# Substitutions in a nanobody directed at an Actinophytocola ribosomal protein

The target is a sigma 54 modulation/S30EA-like ribosomal protein from Actinophytocola, or possibly one domain of it. The site is a largely helical surface, and the binder is a nanobody (VHH) of 122 residues.

Target sequence: MTQVTTDQVPSVQVQTGSGVDPGAIDHALVQLRAVCAGHQVESVRARLTRTATPGGPSTVTGDATAVVRGRSVRVGGTGHCPRASIDQLCDRLAARLQALATPNRGSVTESTKARITRYSM

Starting nanobody: QVQLVESGGGLVQAGASLRLSCAASGSTFDVRRTVMGWYRQAPGKQRELVAAIYFGDGSTNYADSVKGRFTISRDRAKNMVYLQMNSLKPEDTAVYYCNFFSARYSGTSSSWGQGTQVTVSS

This is the structural model for those sequences.
Amino acid sequence: MTQVTTDQVPSVQVQTGSGVDPGAIDHALVQLRAVCAGHQVESVRARLTRTATPGGPSTVTGDATAVVRGRSVRVGGTGHCPRASIDQLCDRLAARLQALATPNRGSVTESTKARITRYSM
Amino acid sequence: QVQLVESGGGLVQAGASLRLSCAASGSTFDVRRTVMGWYRQAPGKQRELVAAIYFGDGSTNYADSVKGRFTISRDRAKNMVYLQMNSLKPEDTAVYYCNFFSARYSGTSSSWGQGTQVTVSS
């Protein structure tokens, strides 16, 4: 039996905002696609923005939202340039996707509820 | 850690062809989440993607400015990635860098070559 397996390629969208050259978009697309391969990612939307701090160097901030099996996962990254921001963002996304691929069978009342309760302060 | 060595750059006239090579050595990672590519940087400009090839499914991605003229390919047996550059134009003049990127269990790994100069005279 010959099965044609279509590689699952999520919809990846990258936008650049103030202070970020659109040339960074292709780099982000390539890395985000590689990070998502082999996971059940439906879509990723990312945005890169440069912000200048008064009296200091500017920072590129990346923010991405991935939809994984119907759940939204949001990560961020920062750096002095678009590539550094994208690298950190991808590093964090890879870690988050791996955590979702290994379902936690521990107690629901222990770690997750404790954090939620503290956050409702 | 993966080490990368580029070769194949040089000075050519517009309309000519060049083939860049990138040899990868060192540890290998999850093939499904590994991509290698070529980037270029002209003086005064930021490094930009030229072409990428995904190890998992062999698919490719090209910058619009090189689509139809450049071809990225991979020799699985030799751990080599190539960039065939046809119909070269003066605006293709840049230092070309090979890049290795792989997502792992708890993060990512990225390596860059030292670069090879491509100069296209009109």

Residues are numbered sequentially along each chain, without an antibody numbering scheme. All structures are predicted, and every effect on binding is a computational judgement of the modelled interface, not a measurement.

In the starting complex, target Val30, Ala34 and Val35 form a nonpolar patch covered by binder Val35 (CDR1), Ala52 and Tyr54 (CDR2), and Phe101 and Ala103 (CDR3). Target Arg33 faces CDR2, while CDR3 extends to target Asp91 and Gln98. Each trial modifies the incumbent, the best design so far, and is compared with it.

## Trial 1: Ser59→Arg

Ser59→Arg in CDR2 is predicted to diminish binding greatly. The serine hydrogen-bonds to target Arg33, whereas the variant cannot be placed reliably on the target. A long, positive side chain beside that arginine probably brings both crowding and repulsion.

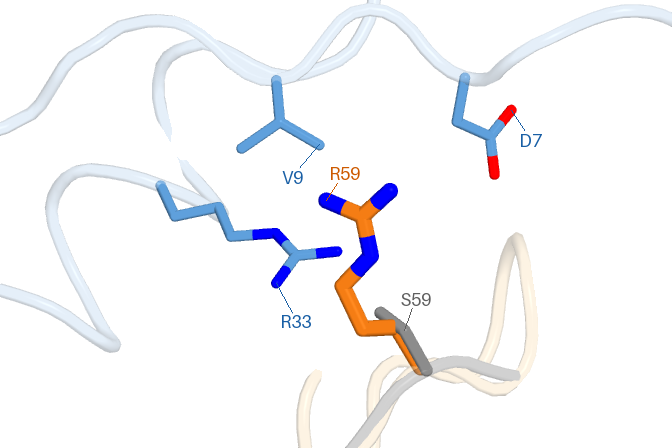
Ser59→Arg near target Asp7, Val9 and Arg33, with the old side chain in gray, the new one in orange and target residues in blue. These views use one predicted model apiece and draw its polar contacts as dashes; a bond that most other predictions lack is treated as absent in the text.

## Trial 2: Arg32→Asp/Tyr105→Ser

Arg32→Asp/Tyr105→Ser scores far below the incumbent. Binder Arg32 in CDR1 grazes target Ala37 and Gly38, and Tyr105 in CDR3 rests against target Gln98. The variant has no dependable binding geometry, and the effect of the charge reversal cannot be separated from that of removing the ring.

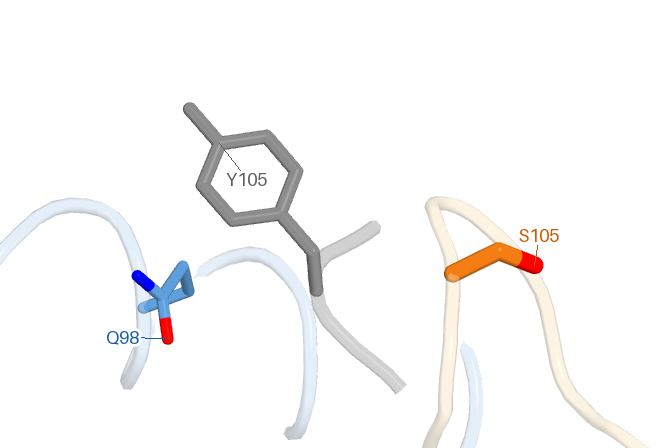
Tyr105→Ser beside target Gln98.

## Trial 3: Asp57→Val

With Asp57→Val in CDR2, predicted binding is sharply reduced. The aspartate forms a salt bridge with target Arg33, which nonpolar valine cannot replace. Loss of this charge pair plausibly explains why the modelled complex becomes uncertain.

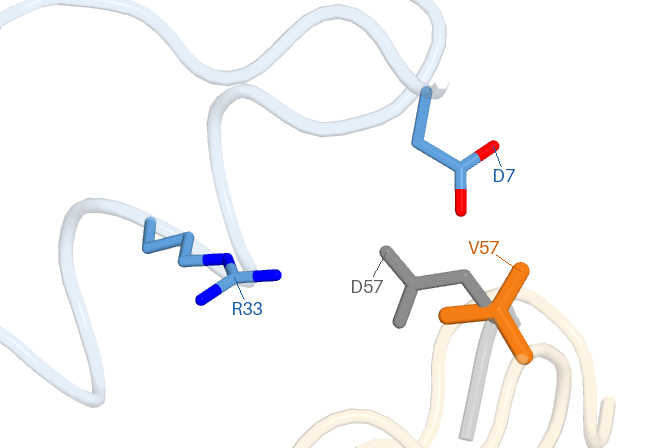
Asp57→Val with target Asp7 and Arg33.

## Trial 4: Tyr54→Ile

Tyr54→Ile in CDR2 ranks much lower. The tyrosine lies across target Val30, Arg33 and Ala34 and hydrogen-bonds to the backbone of that valine. No convincing pose emerges with isoleucine, whose shorter, branched side chain may be unable to cover the helix as a flat ring does.

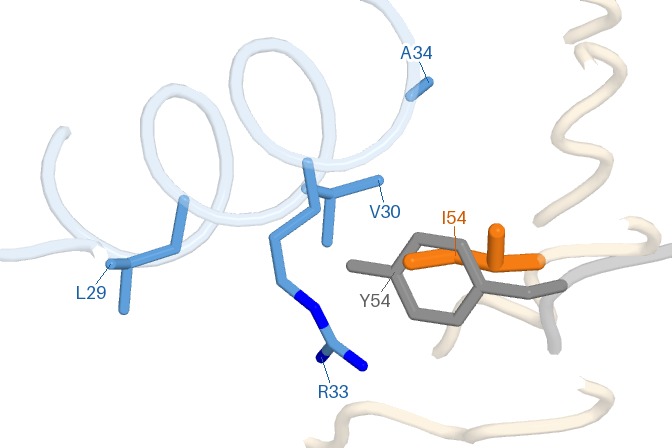
Tyr54→Ile with target Leu29, Val30, Arg33 and Ala34.

## Trial 5: Tyr105→Gly

Tyr105→Gly is predicted to boost binding, and the variant becomes the incumbent. Packing against target Gln98 gives way to marginal contact with target Ala94 and Gln98. Binder Ser106 now settles against target Ala95, while binder Arg33 loses its hydrogen bond to the backbone of target Ala37.

Glycine permits backbone conformations that other residues disfavor, so it may let CDR3 fit more comfortably. The ring is evidently dispensable, which suggests that trial 2 suffers from Arg32→Asp, from serine lacking this freedom, or from both.

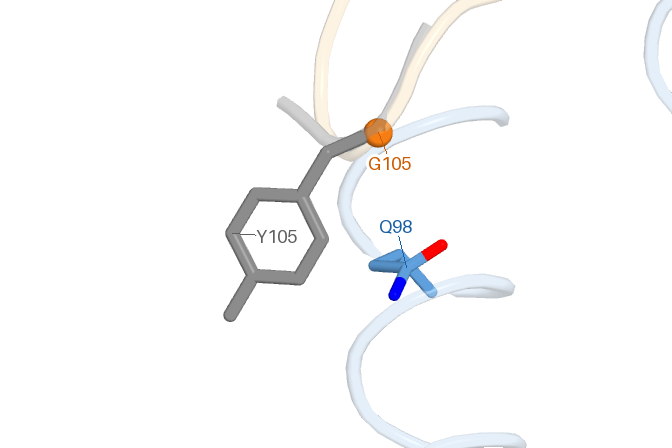
Tyr105→Gly beside target Gln98.

## Trial 6: Asp57→Gly

Asp57→Gly scores far below the new incumbent. The salt bridge to target Arg33 is again removed, and the binder's placement is again unresolved. Since glycine and valine fare alike despite their different sizes, the missing carboxylate is the likeliest common cause.

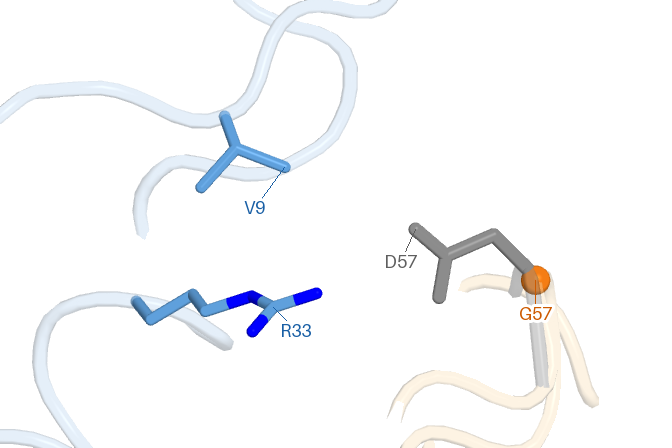
Asp57→Gly with target Val9 and Arg33.

## Trial 7: Tyr54→Leu

Predicted binding is greatly reduced by Tyr54→Leu. Leucine only brushes target Val30, Arg33 and Ala34, where tyrosine packs, and it cannot make the backbone hydrogen bond. Binder Arg32 also loses its packing against target Ala37. Together with the isoleucine result, this implies that hydrophobicity alone is insufficient at position 54.

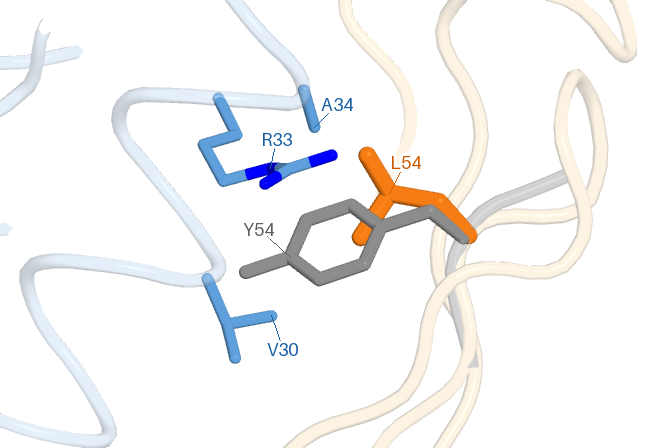
Tyr54→Leu with target Val30, Arg33 and Ala34.

## Trial 8: Val35→Thr/Gly107→Ile

Val35→Thr/Gly107→Ile ranks far lower than the incumbent. Binder Val35 sits on target Val30 and Ala34, and Gly107 in CDR3 skims target Asp91 and Ala94. The variant yields no trustworthy pose. Threonine may bring a hydroxyl into a nonpolar contact, or isoleucine may crowd the loop, but neither is tested alone.

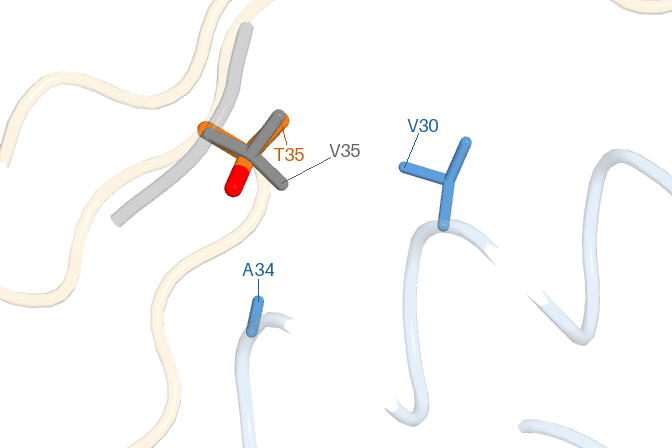
Binder Val35→Thr with target Val30 and Ala34.

## Trial 9: Ser106→His

Ser106→His in CDR3 leaves predicted binding essentially unchanged. Histidine keeps the serine's contact with target Ala95 and adds target Gln98, and binder Arg33 regains its hydrogen bond to the target Ala37 backbone. These additions bring no evident net benefit, and the serine is retained.

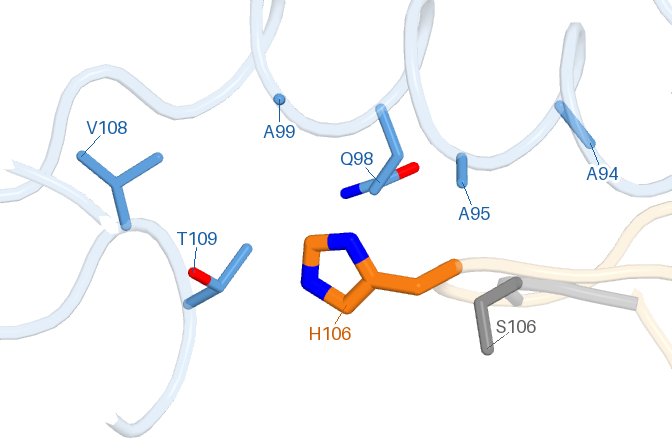
Ser106→His with target Ala94, Ala95, Gln98 and Ala99.

## Trial 10: Ser110→His

Ser110→His in CDR3 scores about level with the incumbent and is not adopted. Serine scarcely reaches target Gln31, whereas histidine hydrogen-bonds to it and lies against target Asp87. A mostly neutral side chain may gain too little here to offset displacing water from these polar groups.

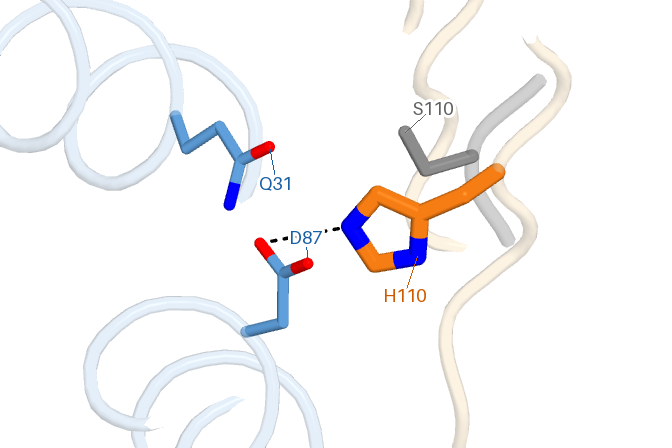
Ser110→His with target Gln31 and Asp87.

## Trial 11: Arg33→Ser

Arg33→Ser in the binder's CDR1 is predicted to diminish binding severely. The arginine runs along target Ala34 and Ala37 and hydrogen-bonds to target His39, where the helix gives way to a loop. Serine is presumably too short to span this stretch, and the variant has no well-defined pose.

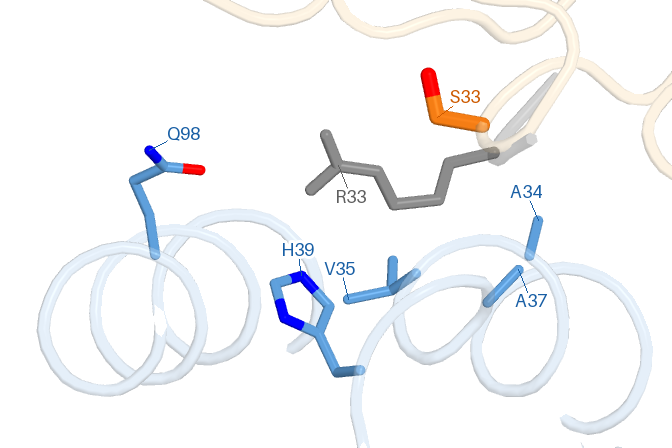
Binder Arg33→Ser with target Ala34, Val35, Ala37 and His39.

## Trial 12: Arg104→Gly/Ser110→Arg

With Arg104→Gly/Ser110→Arg in CDR3, predicted binding is improved, and both substitutions pass into the incumbent. Arg104 has no consistent target contact, and its replacement only grazes target Gln98. Arg110, unlike the serine, forms salt bridges with target Asp87 and Asp91. It also packs against that Asp87 and hydrogen-bonds to its backbone and to target Gln31.

The pose shifts as well. Binder Arg33 exchanges its hydrogen bond to target His39 for one to the target Ala37 backbone, binder Ser106 leaves target Ala95, and the backbone of binder Thr108 loses its hydrogen bond to target Asp91. Charge pairing with the aspartates is an attractive explanation, given the neutral result with histidine, although a more flexible loop at Gly104 may also contribute.

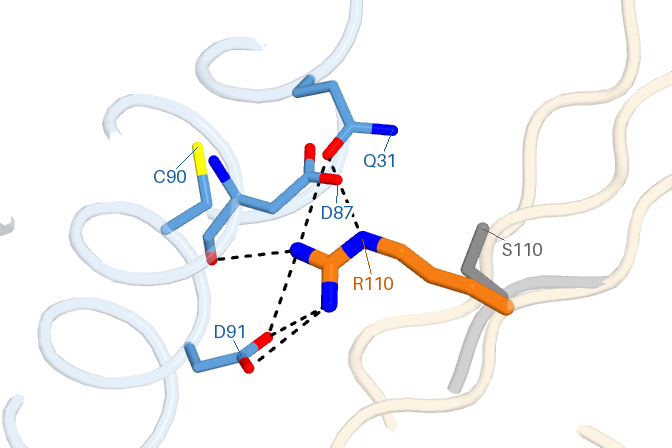
Ser110→Arg with target Gln31, Asp87, Cys90 and Asp91.

## Trial 13: Tyr54→Gln/Phe101→Asp

Tyr54→Gln/Phe101→Asp scores far below this incumbent. Binder Phe101 covers target Gln31, Ala34 and Val35, adjoining the surface under binder Tyr54. With both rings gone, no reliable complex is predicted. Polar and charged replacements probably suit this largely nonpolar patch poorly, though their separate costs are unknown.

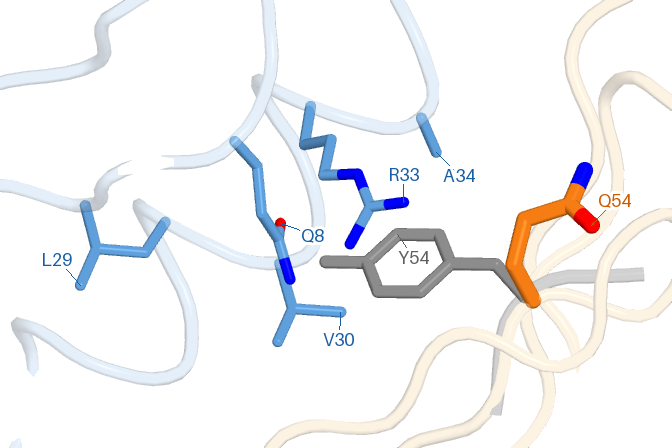
Tyr54→Gln with target Leu29, Val30, Arg33 and Ala34.

## Trial 14: Ser106→Ala/Thr108→Glu

Ser106→Ala/Thr108→Glu ranks much lower. Ser106 now has no stable partner on the target, but Thr108 packs against target Asp91 and hydrogen-bonds to it. The variant's orientation is uncertain. Repulsion between glutamate and the target's aspartates is the more obvious suspect, although the alanine cannot be cleared.

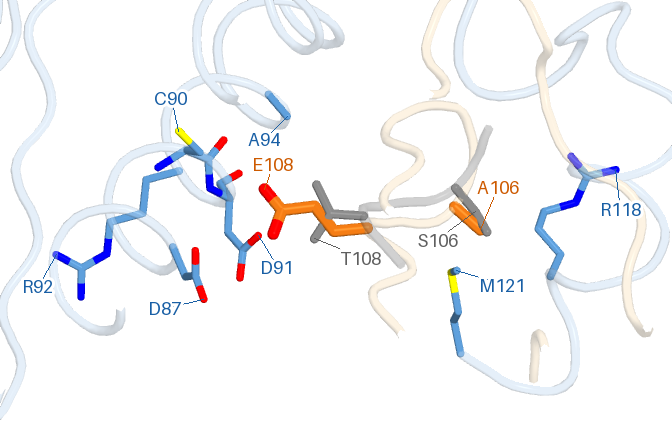
Ser106→Ala/Thr108→Glu with target Asp87, Cys90, Asp91, Arg92 and Ala94.

## Trial 15: Ser27→Ala/Tyr54→Phe

Predicted binding is about the same with Ser27→Ala/Tyr54→Phe, so the incumbent stands. Binder position 27 in CDR1 makes no persistent target contact in either form. Phenylalanine preserves the packing on target Val30, Arg33 and Ala34 while giving up the backbone hydrogen bond. Unless the alanine compensates indirectly, the ring appears to matter more than the hydroxyl, in keeping with the isoleucine, leucine and glutamine variants.

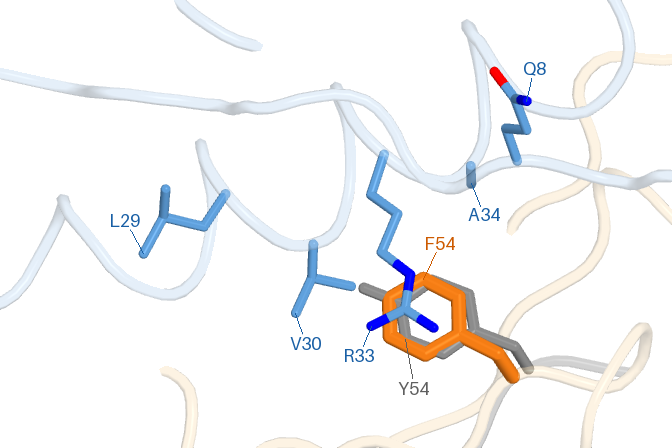
Tyr54→Phe with target Leu29, Val30, Arg33 and Ala34.

## Trial 16: Ser106→Asp/Arg110→Lys

Ser106→Asp/Arg110→Lys is predicted to diminish binding. Neither residue at position 106 engages the target steadily. In a shifted pose, lysine retains packing on target Asp87 and the salt bridge to target Asp91, but lacks the arginine's hydrogen bonds and its bridge to Asp87. An amine probably cannot serve as many partners as a broad guanidinium group, though the added negative charge at 106 may share the blame.

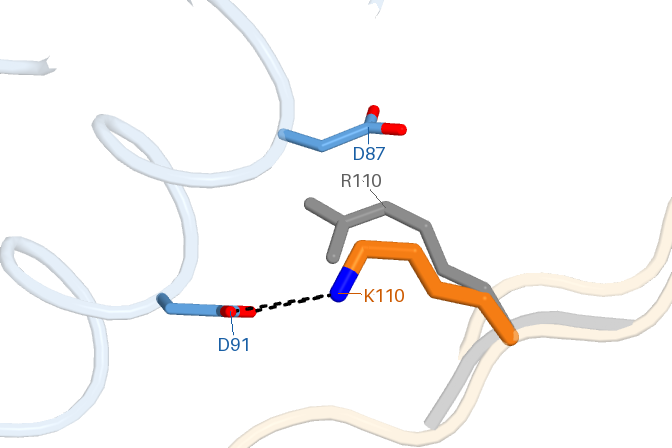
Arg110→Lys with target Asp87 and Asp91.

## Trial 17: Thr108→Ser/Arg110→Leu

Thr108→Ser/Arg110→Leu scores far below the incumbent. Serine keeps the hydrogen bond to target Asp91 without the threonine's packing, and leucine touches target Asp87 with none of the arginine's polar interactions. The binder moves, and its Asn61 loses contact with target Val30. A larger penalty than in the lysine variant fits a role for positive charge here, but both comparisons involve a second substitution.

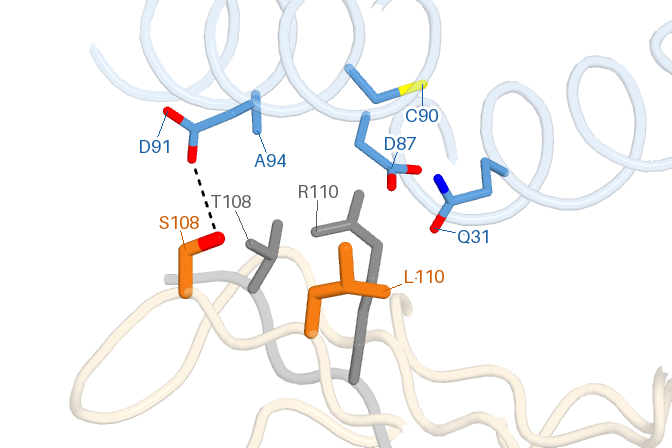
Thr108→Ser/Arg110→Leu with target Gln31, Asp87, Cys90 and Asp91.

## Trial 18: Asp30→Leu/Ser109→His

Asp30→Leu/Ser109→His ranks alongside the incumbent and is not carried forward. Neither original residue has a lasting target contact. Leu30 in CDR1 just reaches target Ala114, and His109 in CDR3 finds no steady partner. The pose shifts and binder Arg33 recovers its hydrogen bond to target His39, without apparent advantage.

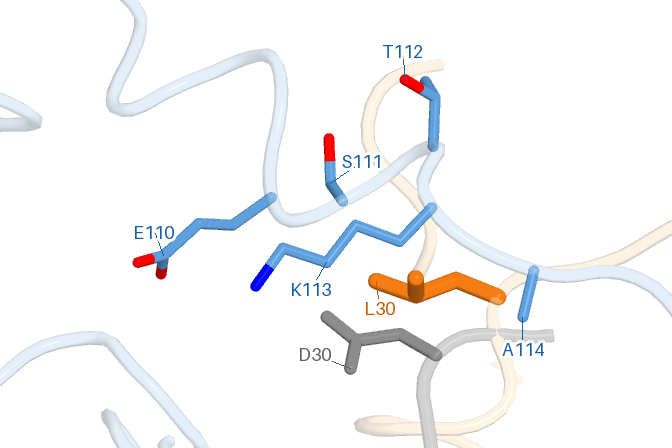
Asp30→Leu near the target segment from Glu110 to Ala114.

## The final design: Arg104→Gly/Tyr105→Gly/Ser110→Arg

The best design is the incumbent from trial 12, which also carries Tyr105→Gly from trial 5. It ranks far higher than the starting nanobody, and its interface is predicted with confidence.

Final sequence: QVQLVESGGGLVQAGASLRLSCAASGSTFDVRRTVMGWYRQAPGKQRELVAAIYFGDGSTNYADSVKGRFTISRDRAKNMVYLQMNSLKPEDTAVYYCNFFSAGGSGTSRSWGQGTQVTVSS

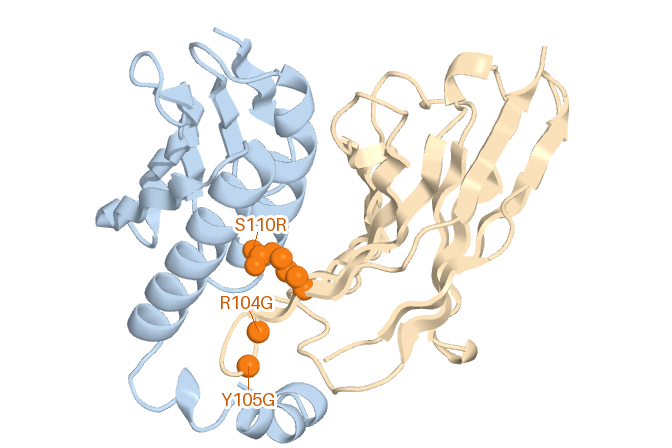
The whole final complex, with the target in pale blue, the binder in pale orange and the substituted positions as orange spheres.

## What the predictions favor against this target

Over target Val30, Ala34 and Val35, the predictions favor nonpolar cover, especially an aromatic ring at binder position 54, where tyrosine and phenylalanine both appear to serve. Binder Val35 and Phe101 complete this cover, although they are tested only in paired substitutions. Around the patch, the preferred binder residues are an acidic Asp57 and a small, polar Ser59 facing target Arg33, and a long arginine at binder position 33 reaching target Ala37 and His39.

Opposite target Asp87 and Asp91, the favored CDR3 offers Thr108 and Arg110, with glycines at 104 and 105. Of these, only Gly105 has a benefit isolated by a single substitution.

The predictions argue against aliphatic residues at 54, loss of the carboxylate at 57, arginine at 59 and shortening of binder Arg33. With less certainty, they also disfavor polar groups on the nonpolar patch, an acid at 32 or 108, bulk at 107, and lysine or leucine in place of Arg110. Additional contacts alone, such as those of histidine at 106 or 110, need not improve predicted binding.